# Fitting a nanobody to V-type ATP synthase subunit F

The target is subunit F of the V-type ATP synthase from a Methanomicrobiales archaeon: MKMAVLGDEDLVWGMMLAGIRKARITKGPDDTREALNEWLRSPEIGVILLAGYAADQVRPFLSTVRKSRRLYPLIIEIRDESRRESNQSDPVGSERMGGTHGEGSHG

The starting binder is a nanobody of 123 residues: QVQLQESGGGLVQAGGSLRLSCAASERTSYIIGRGWFRQAPGREREFLAQIKRKTGATYYAESVKDRTTISRDNAKNTVYLEMNNLNADDTGIYFCAALFMPSGRNKELYLYWGQGTQVTVSS

Backbone model:
Amino acid sequence: MKMAVLGDEDLVWGMMLAGIRKARITKGPDDTREALNEWLRSPEIGVILLAGYAADQVRPFLSTVRKSRRLYPLIIEIRDESRRESNQSDPVGSERMGGTHGEGSHG
Amino acid sequence: QVQLQESGGGLVQAGGSLRLSCAASERTSYIIGRGWFRQAPGREREFLAQIKRKTGATYYAESVKDRTTISRDNAKNTVYLEMNNLNADDTGIYFCAALFMPSGRNKELYLYWGQGTQVTVSS
């Protein structure tokens, strides 16, 4: 069984670095439903990690899925404490390029 | 297909520094993030640093953040890794990675890897 992740760029990047090989960035509720429908039909996927904001956009759809007697996949909502970090920290060289964002969060 | 070319590896004295470059063949609009990793023989590939394409935000592995800098030159479609105060544990193959968003019907992302460049730290 494989894991898949659906959410924003930050979540997807972090999960793919942790070894998840199926990932999509969602642009809105239609996109989220499309991805979920595709993965619900995939017998190889046992777990879908879903960003909380994306789950909120498709709550009725998720309610329908969770009421079904599906064995797979398990849909786990991941709390999105903040959207995207705005990175203003300066690395060596005093540019606006470097950042404190994500520092020490995970790796 | 994204092609990533690392350069700047080689033999470095303990206490010295490395400066690696990673040039990408694709336009930056298709590459949404880049990172640096390394792998010592017999060990798993270890994350070092990443930089997001749109914002320039950076993130570092805690074990190296005090001596490591990732930076970019968008005009050259290139990211750099600098690491100071090297020791024998820094020996390994250093890989550049890119998170690629393909165009067309397939919306699944890909994590592409460069070929790697050897860094060897001698005492």

The site combines a helical surface with a neighbouring strand. On the helix, the target's acidic Glu9 and Asp10 lead into hydrophobic Val12, Trp13, Met16 and Leu17. The strand runs from Lys22 to Ile25, with acidic Asp31 and Glu34 nearby. The nanobody meets this surface with its three variable loops, CDR1 to CDR3, and part of its framework. Numbering is sequential along each chain and follows no antibody scheme.

Every structure here, and every gain, loss or tie, is a computed estimate rather than a measurement. Each mutant carries one mutation of the binder and is compared with the incumbent, the best design so far.

## CDR1 against the helix

Problem: The binder's Gly33 only grazes the target's Trp13. What happens with isoleucine in place of Gly33?

Solution: Computed binding goes up sharply, and this mutant becomes the incumbent. Ile33 rests against Trp13, probably covering ring surface that glycine leaves bare. The pose adjusts, bringing the binder's Phe37 onto Trp13 too, while its Phe47 leaves the target's Leu17.

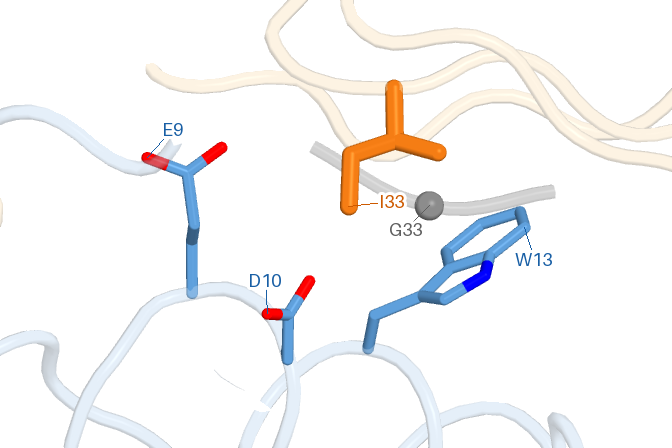
Isoleucine (new, orange) in place of Gly33 (old, gray), with the target's Glu9, Asp10 and Trp13 in blue. These views use one predicted model apiece and draw its polar contacts as dashes; some don't hold up in repeat predictions, and the text doesn't count them.

Problem: Next door, the binder's Ile32 leans on the target's Glu9. How does serine in place of Ile32 fare?

Solution: Computed binding holds level, so Ile32 stays. Serine forms a hydrogen bond to Glu9, which may be an even exchange for the nonpolar contact.

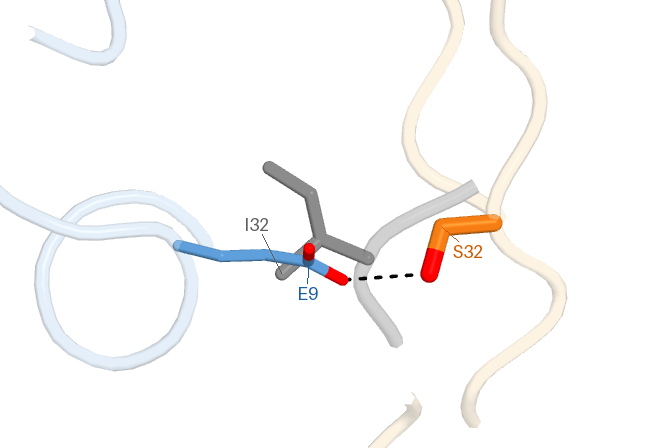
Serine in place of Ile32, near the target's Glu9.

## Along CDR3

Problem: The binder's Leu99 lies against the target's Val12 and Trp13. What does histidine in place of Leu99 do?

Solution: Computed binding goes down steeply, and Leu99 is kept. The mutant has no reliable pose. A flat, polar ring is probably a poor substitute for leucine against these hydrophobic side chains.

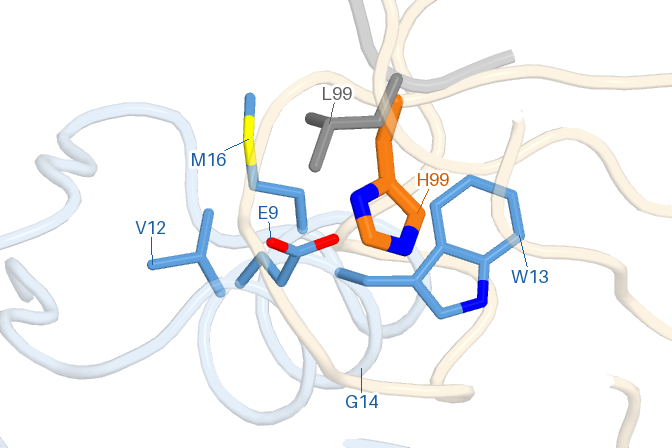
Histidine in place of Leu99, overlaid on the earlier pose near the target's Val12, Trp13 and Met16.

Problem: The binder's Ala97 just brushes the target's Trp13. What follows from phenylalanine in place of Ala97?

Solution: Down goes computed binding, by a large margin, and alanine remains. No dependable complex emerges. A light contact need not mean spare room, and the ring may crowd Trp13 or the binder's own residues.

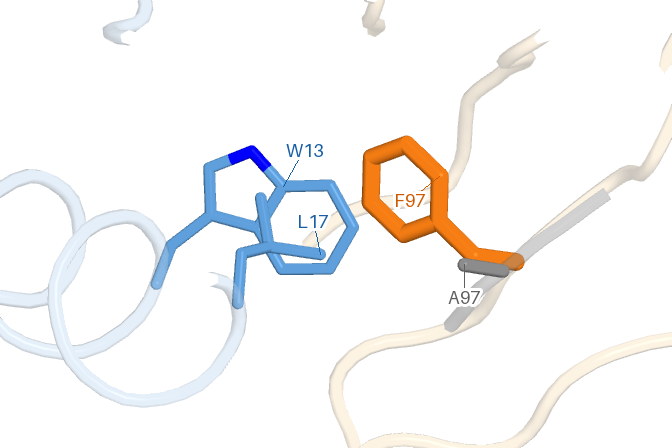
Phenylalanine in place of Ala97, overlaid on the earlier pose near the target's Trp13 and Leu17.

Problem: The binder's Asn106 has no lasting contact with the target. What comes of aspartate in place of Asn106?

Solution: Computed binding is essentially unchanged, and the incumbent stands. Aspartate finds no steady partner either, so its charge presumably has little to act on.

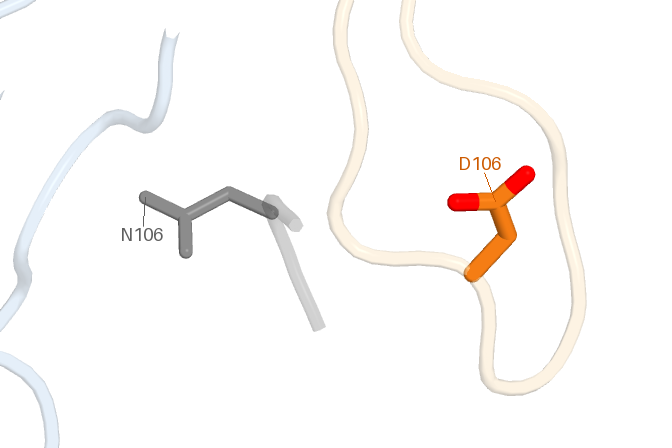
Aspartate in place of Asn106, with no target residue close enough to draw.

Problem: The binder's Tyr110 skims the target's Met16. How does arginine in place of Tyr110 compare?

Solution: The two tie in computed binding, so tyrosine stays. Arginine also only skims Met16, suggesting that neither side chain contributes much to the interface.

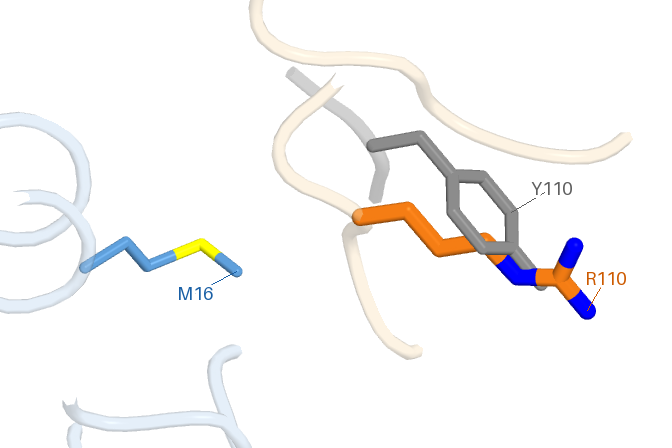
Arginine in place of Tyr110, near the target's Met16.

## The helix face and the strand beside it

Problem: In CDR2, the binder's Gln50 makes a hydrogen bond to the target's Trp13. What is the effect of isoleucine in place of Gln50?

Solution: Computed binding goes far down, and the mutation is dropped. The model cannot place this mutant with confidence. Isoleucine is nonpolar and branches close to the backbone, and either property might fit badly beside Trp13 and the target's charged Asp10.

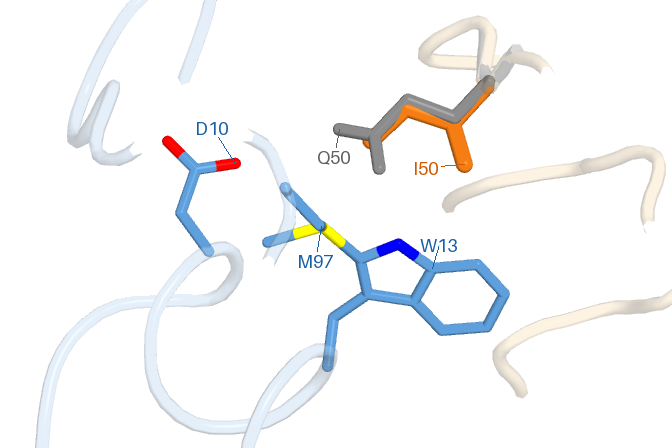
Isoleucine in place of Gln50, overlaid on the earlier pose near the target's Asp10 and Trp13.

Problem: In CDR3, the binder's Leu109 touches the target's Val12, Met16, Ala23, Arg24 and Ile25. What happens with aspartate in place of Leu109?

Solution: The mutation sends computed binding a long way down and is discarded. No convincing pose remains. The likely cost is burying a charge in a mostly hydrophobic patch, where it must give up its surrounding water.

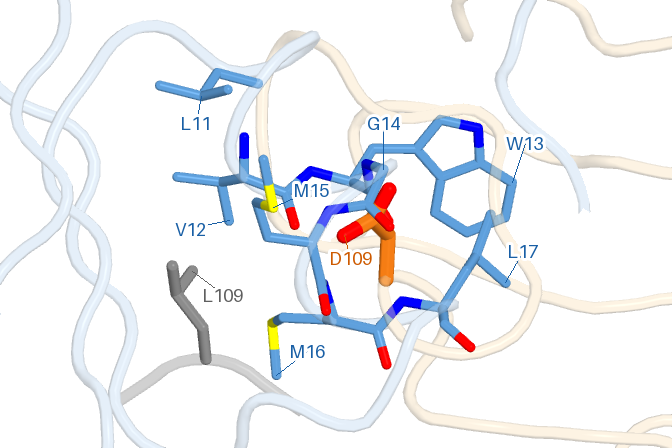
Aspartate in place of Leu109, overlaid on the earlier pose near the target's Val12, Trp13 and Met16.

Problem: In CDR1, the binder's Gly35 makes slight contact with the target's Trp13. What does arginine in place of Gly35 bring?

Solution: Computed binding goes down heavily, so glycine stays. Arginine does lie on Trp13 and form a salt bridge with the target's Asp10. But as the pose shifts, the binder's Gln50 loses its hydrogen bond to Trp13, and its Lys52 switches from Asp10 to the target's Glu9. The long side chain seems to gain its contacts by displacing others.

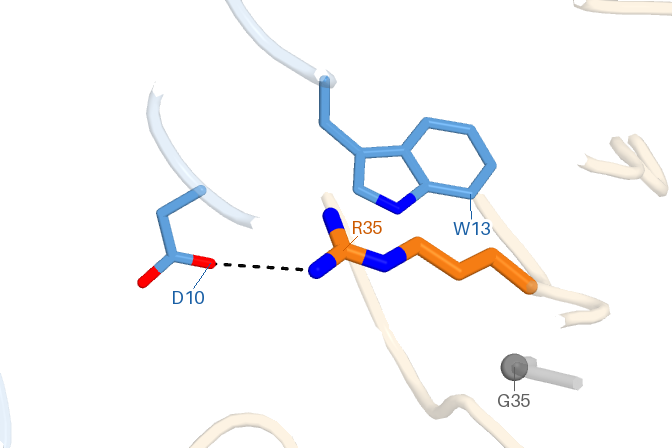
Arginine in place of Gly35, near the target's Asp10 and Trp13.

Problem: Return to the binder's Gln50 and its hydrogen bond with the target's Trp13. How does asparagine in place of Gln50 fare?

Solution: Computed binding hardly moves, and glutamine is retained. Asparagine touches Trp13 without the hydrogen bond, so that bond appears dispensable. Taken with the isoleucine result, this suggests that the polarity or shape of an amide side chain matters more.

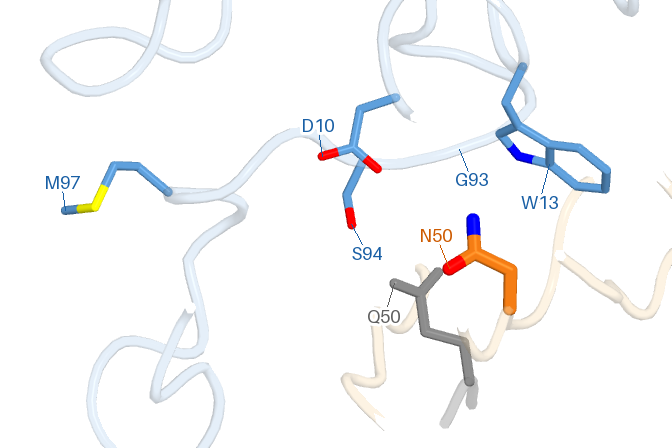
Asparagine in place of Gln50, near the target's Asp10, Trp13 and Met97.

## CDR1 and CDR2

Problem: The binder's Ile32 offers the target's Glu9 a nonpolar surface. What about arginine in place of Ile32?

Solution: There is no real change in computed binding, and Ile32 stays. Arginine keeps the contact and adds a salt bridge to Glu9. Since isoleucine, serine and arginine all perform alike, this may be an exposed edge where water weakens the reward for pairing charges.

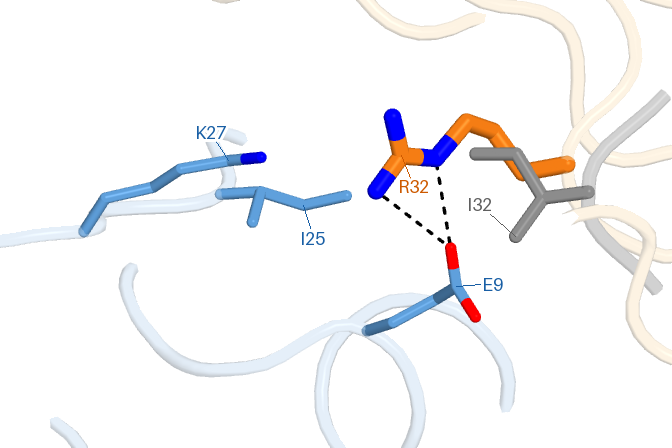
Arginine in place of Ile32, near the target's Glu9, Ile25 and Lys27.

Problem: In CDR2, the binder's Tyr59 has no consistent target partner. What results from serine in place of Tyr59?

Solution: Computed binding stays about where it was, and the mutation is set aside. Serine faintly touches the target's Arg96, and several contacts change elsewhere. The aromatic ring appears to matter little here.

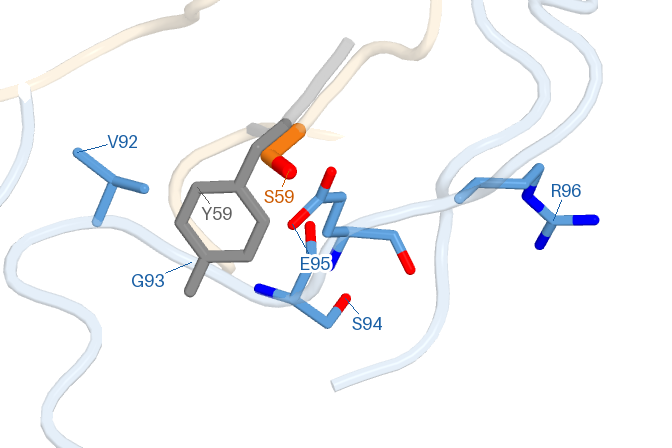
Serine in place of Tyr59, near the target's Val92 to Arg96.

Problem: The binder's Ile33 sits against the target's Trp13. What happens with alanine in place of Ile33?

Solution: A large step down in computed binding leaves Ile33 in place. The mutant has no trustworthy pose. Both glycine and alanine fall far short of isoleucine, which points to a need for hydrophobic bulk against Trp13.

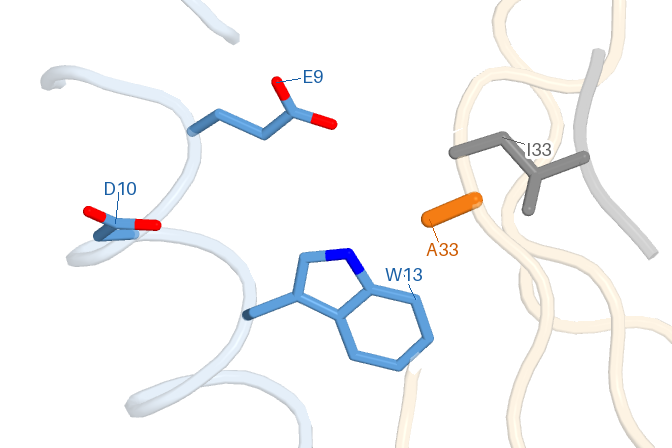
Alanine in place of Ile33, near the target's Glu9, Asp10 and Trp13.

## The target's strand and the outer loop positions

Problem: The binder's Leu109 spans the target's Val12 and Met16 on the helix and Ala23 to Ile25 on the strand. What does alanine in place of Leu109 do?

Solution: Computed binding goes up, and this mutant takes over as the incumbent. Ala109 touches only Ala23, with the backbone-to-backbone hydrogen bond also seen in the starting design. In the shifted pose, the binder's Met101 reaches Ile25, while its Ile33 and Lys52 engage the target's Glu9. A smaller side chain may let the loops settle better, without the buried charge that aspartate would bring.

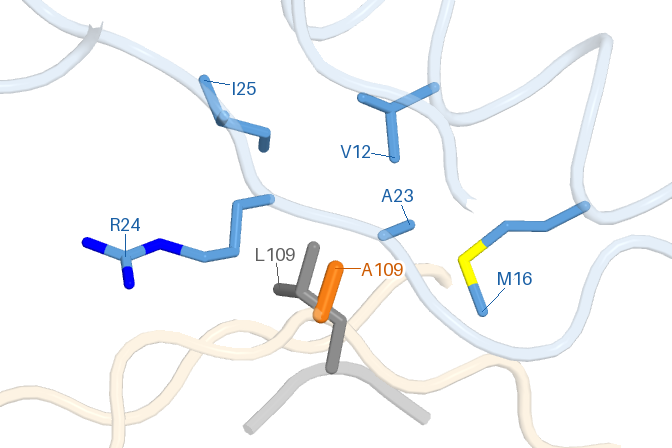
Alanine in place of Leu109, near the target's Val12, Met16, Ala23, Arg24 and Ile25.

Problem: In CDR2, the binder's Ala57 makes no persistent target contact. How does threonine in place of Ala57 compare?

Solution: It is a draw in computed binding, so alanine stays. Threonine gains no steady contact, and its hydroxyl probably meets only water.

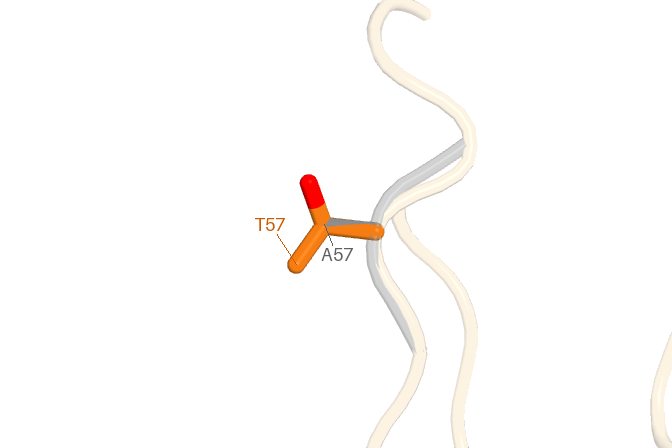
Threonine in place of Ala57, with no target residue close enough to draw.

Problem: In CDR3, the binder's Met101 now rests on the target's Ile25. What follows from arginine in place of Met101?

Solution: Computed binding remains much the same, and methionine is kept. Arginine also rests on Ile25, perhaps using the hydrocarbon part of its side chain while its charge stays in water.

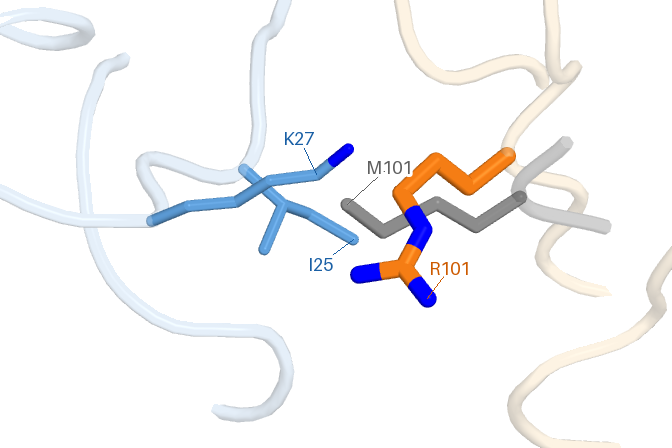
Arginine in place of Met101, near the target's Ile25 and Lys27.

Problem: In CDR1, the binder's Thr28 has no regular contact with the target. What comes of isoleucine in place of Thr28?

Solution: No clear difference shows in computed binding, and the incumbent holds. Isoleucine also stays clear of the target, so its extra hydrophobic surface presumably goes unused.

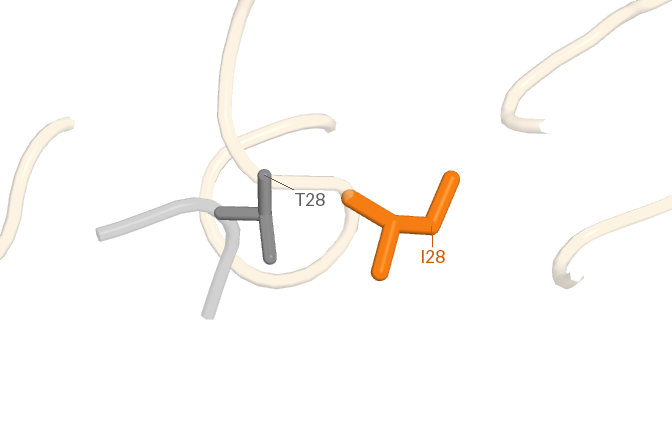
Isoleucine in place of Thr28, with no target residue close enough to draw.

Problem: Consider the binder's Met101 again, against the target's Ile25. What happens with isoleucine in place of Met101?

Solution: Computed binding is about equal, so Met101 remains. Isoleucine preserves the Ile25 contact, although the binder's Lys107 parts from the target's Arg24 and Glu34. Losing a like-charge encounter with Arg24 may offset losing the Glu34 salt bridge. All three side chains tried at 101 seem to cover Ile25 adequately.

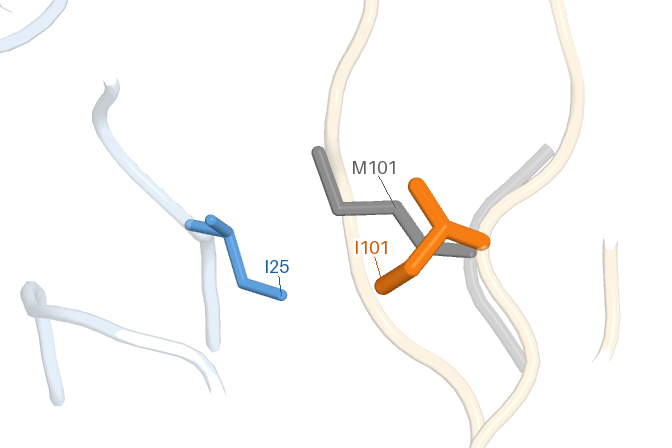
Isoleucine in place of Met101, near the target's Ile25.

## What this target wants

The best design carries isoleucine in place of Gly33 and alanine in place of Leu109. Its computed binding is far above that of the starting nanobody, and its interface is predicted with confidence.

Its sequence is: QVQLQESGGGLVQAGGSLRLSCAASERTSYIIIRGWFRQAPGREREFLAQIKRKTGATYYAESVKDRTTISRDNAKNTVYLEMNNLNADDTGIYFCAALFMPSGRNKEAYLYWGQGTQVTVSS

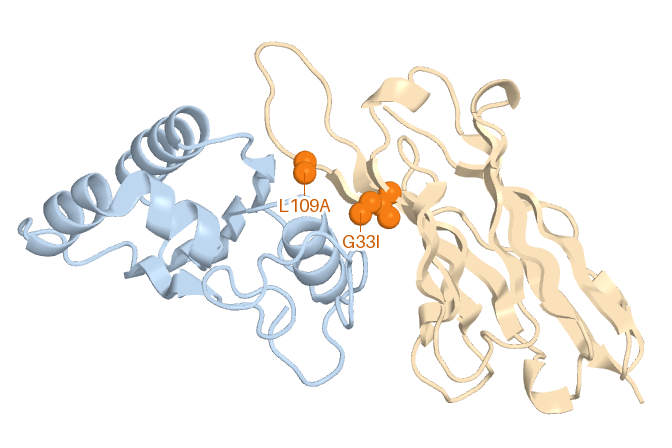
The final complex, with the target in pale blue, the binder in pale orange and the side chains that differ from the start as orange spheres.

The predictions favor a close, largely hydrophobic fit around the target's Trp13. On the binder, that means isoleucine's bulk at 33, leucine at 99, and an amide, glutamine or asparagine, at 50. The binder's Phe37, Leu111 and Trp113 extend this cover over the target's Leu17, although none was varied.

At the target's strand, the predictions favor a small, uncharged residue at binder position 109, with its backbone bonded to Ala23. Salt bridges line the rim, from the binder's Lys52 to Glu9 and Asp10, Lys107 to Glu34, and Glu108 to Lys22, but their individual worth is untested. Binder positions 28, 32, 57, 59, 101, 106 and 110 tolerate the mutations tried without a predicted gain.

The predictions argue against large side chains at binder positions 35 and 97, small ones at 33, isoleucine at 50, histidine at 99 and a negative charge at 109. On this target, they favor a side chain that fits its space over one that simply makes more contacts.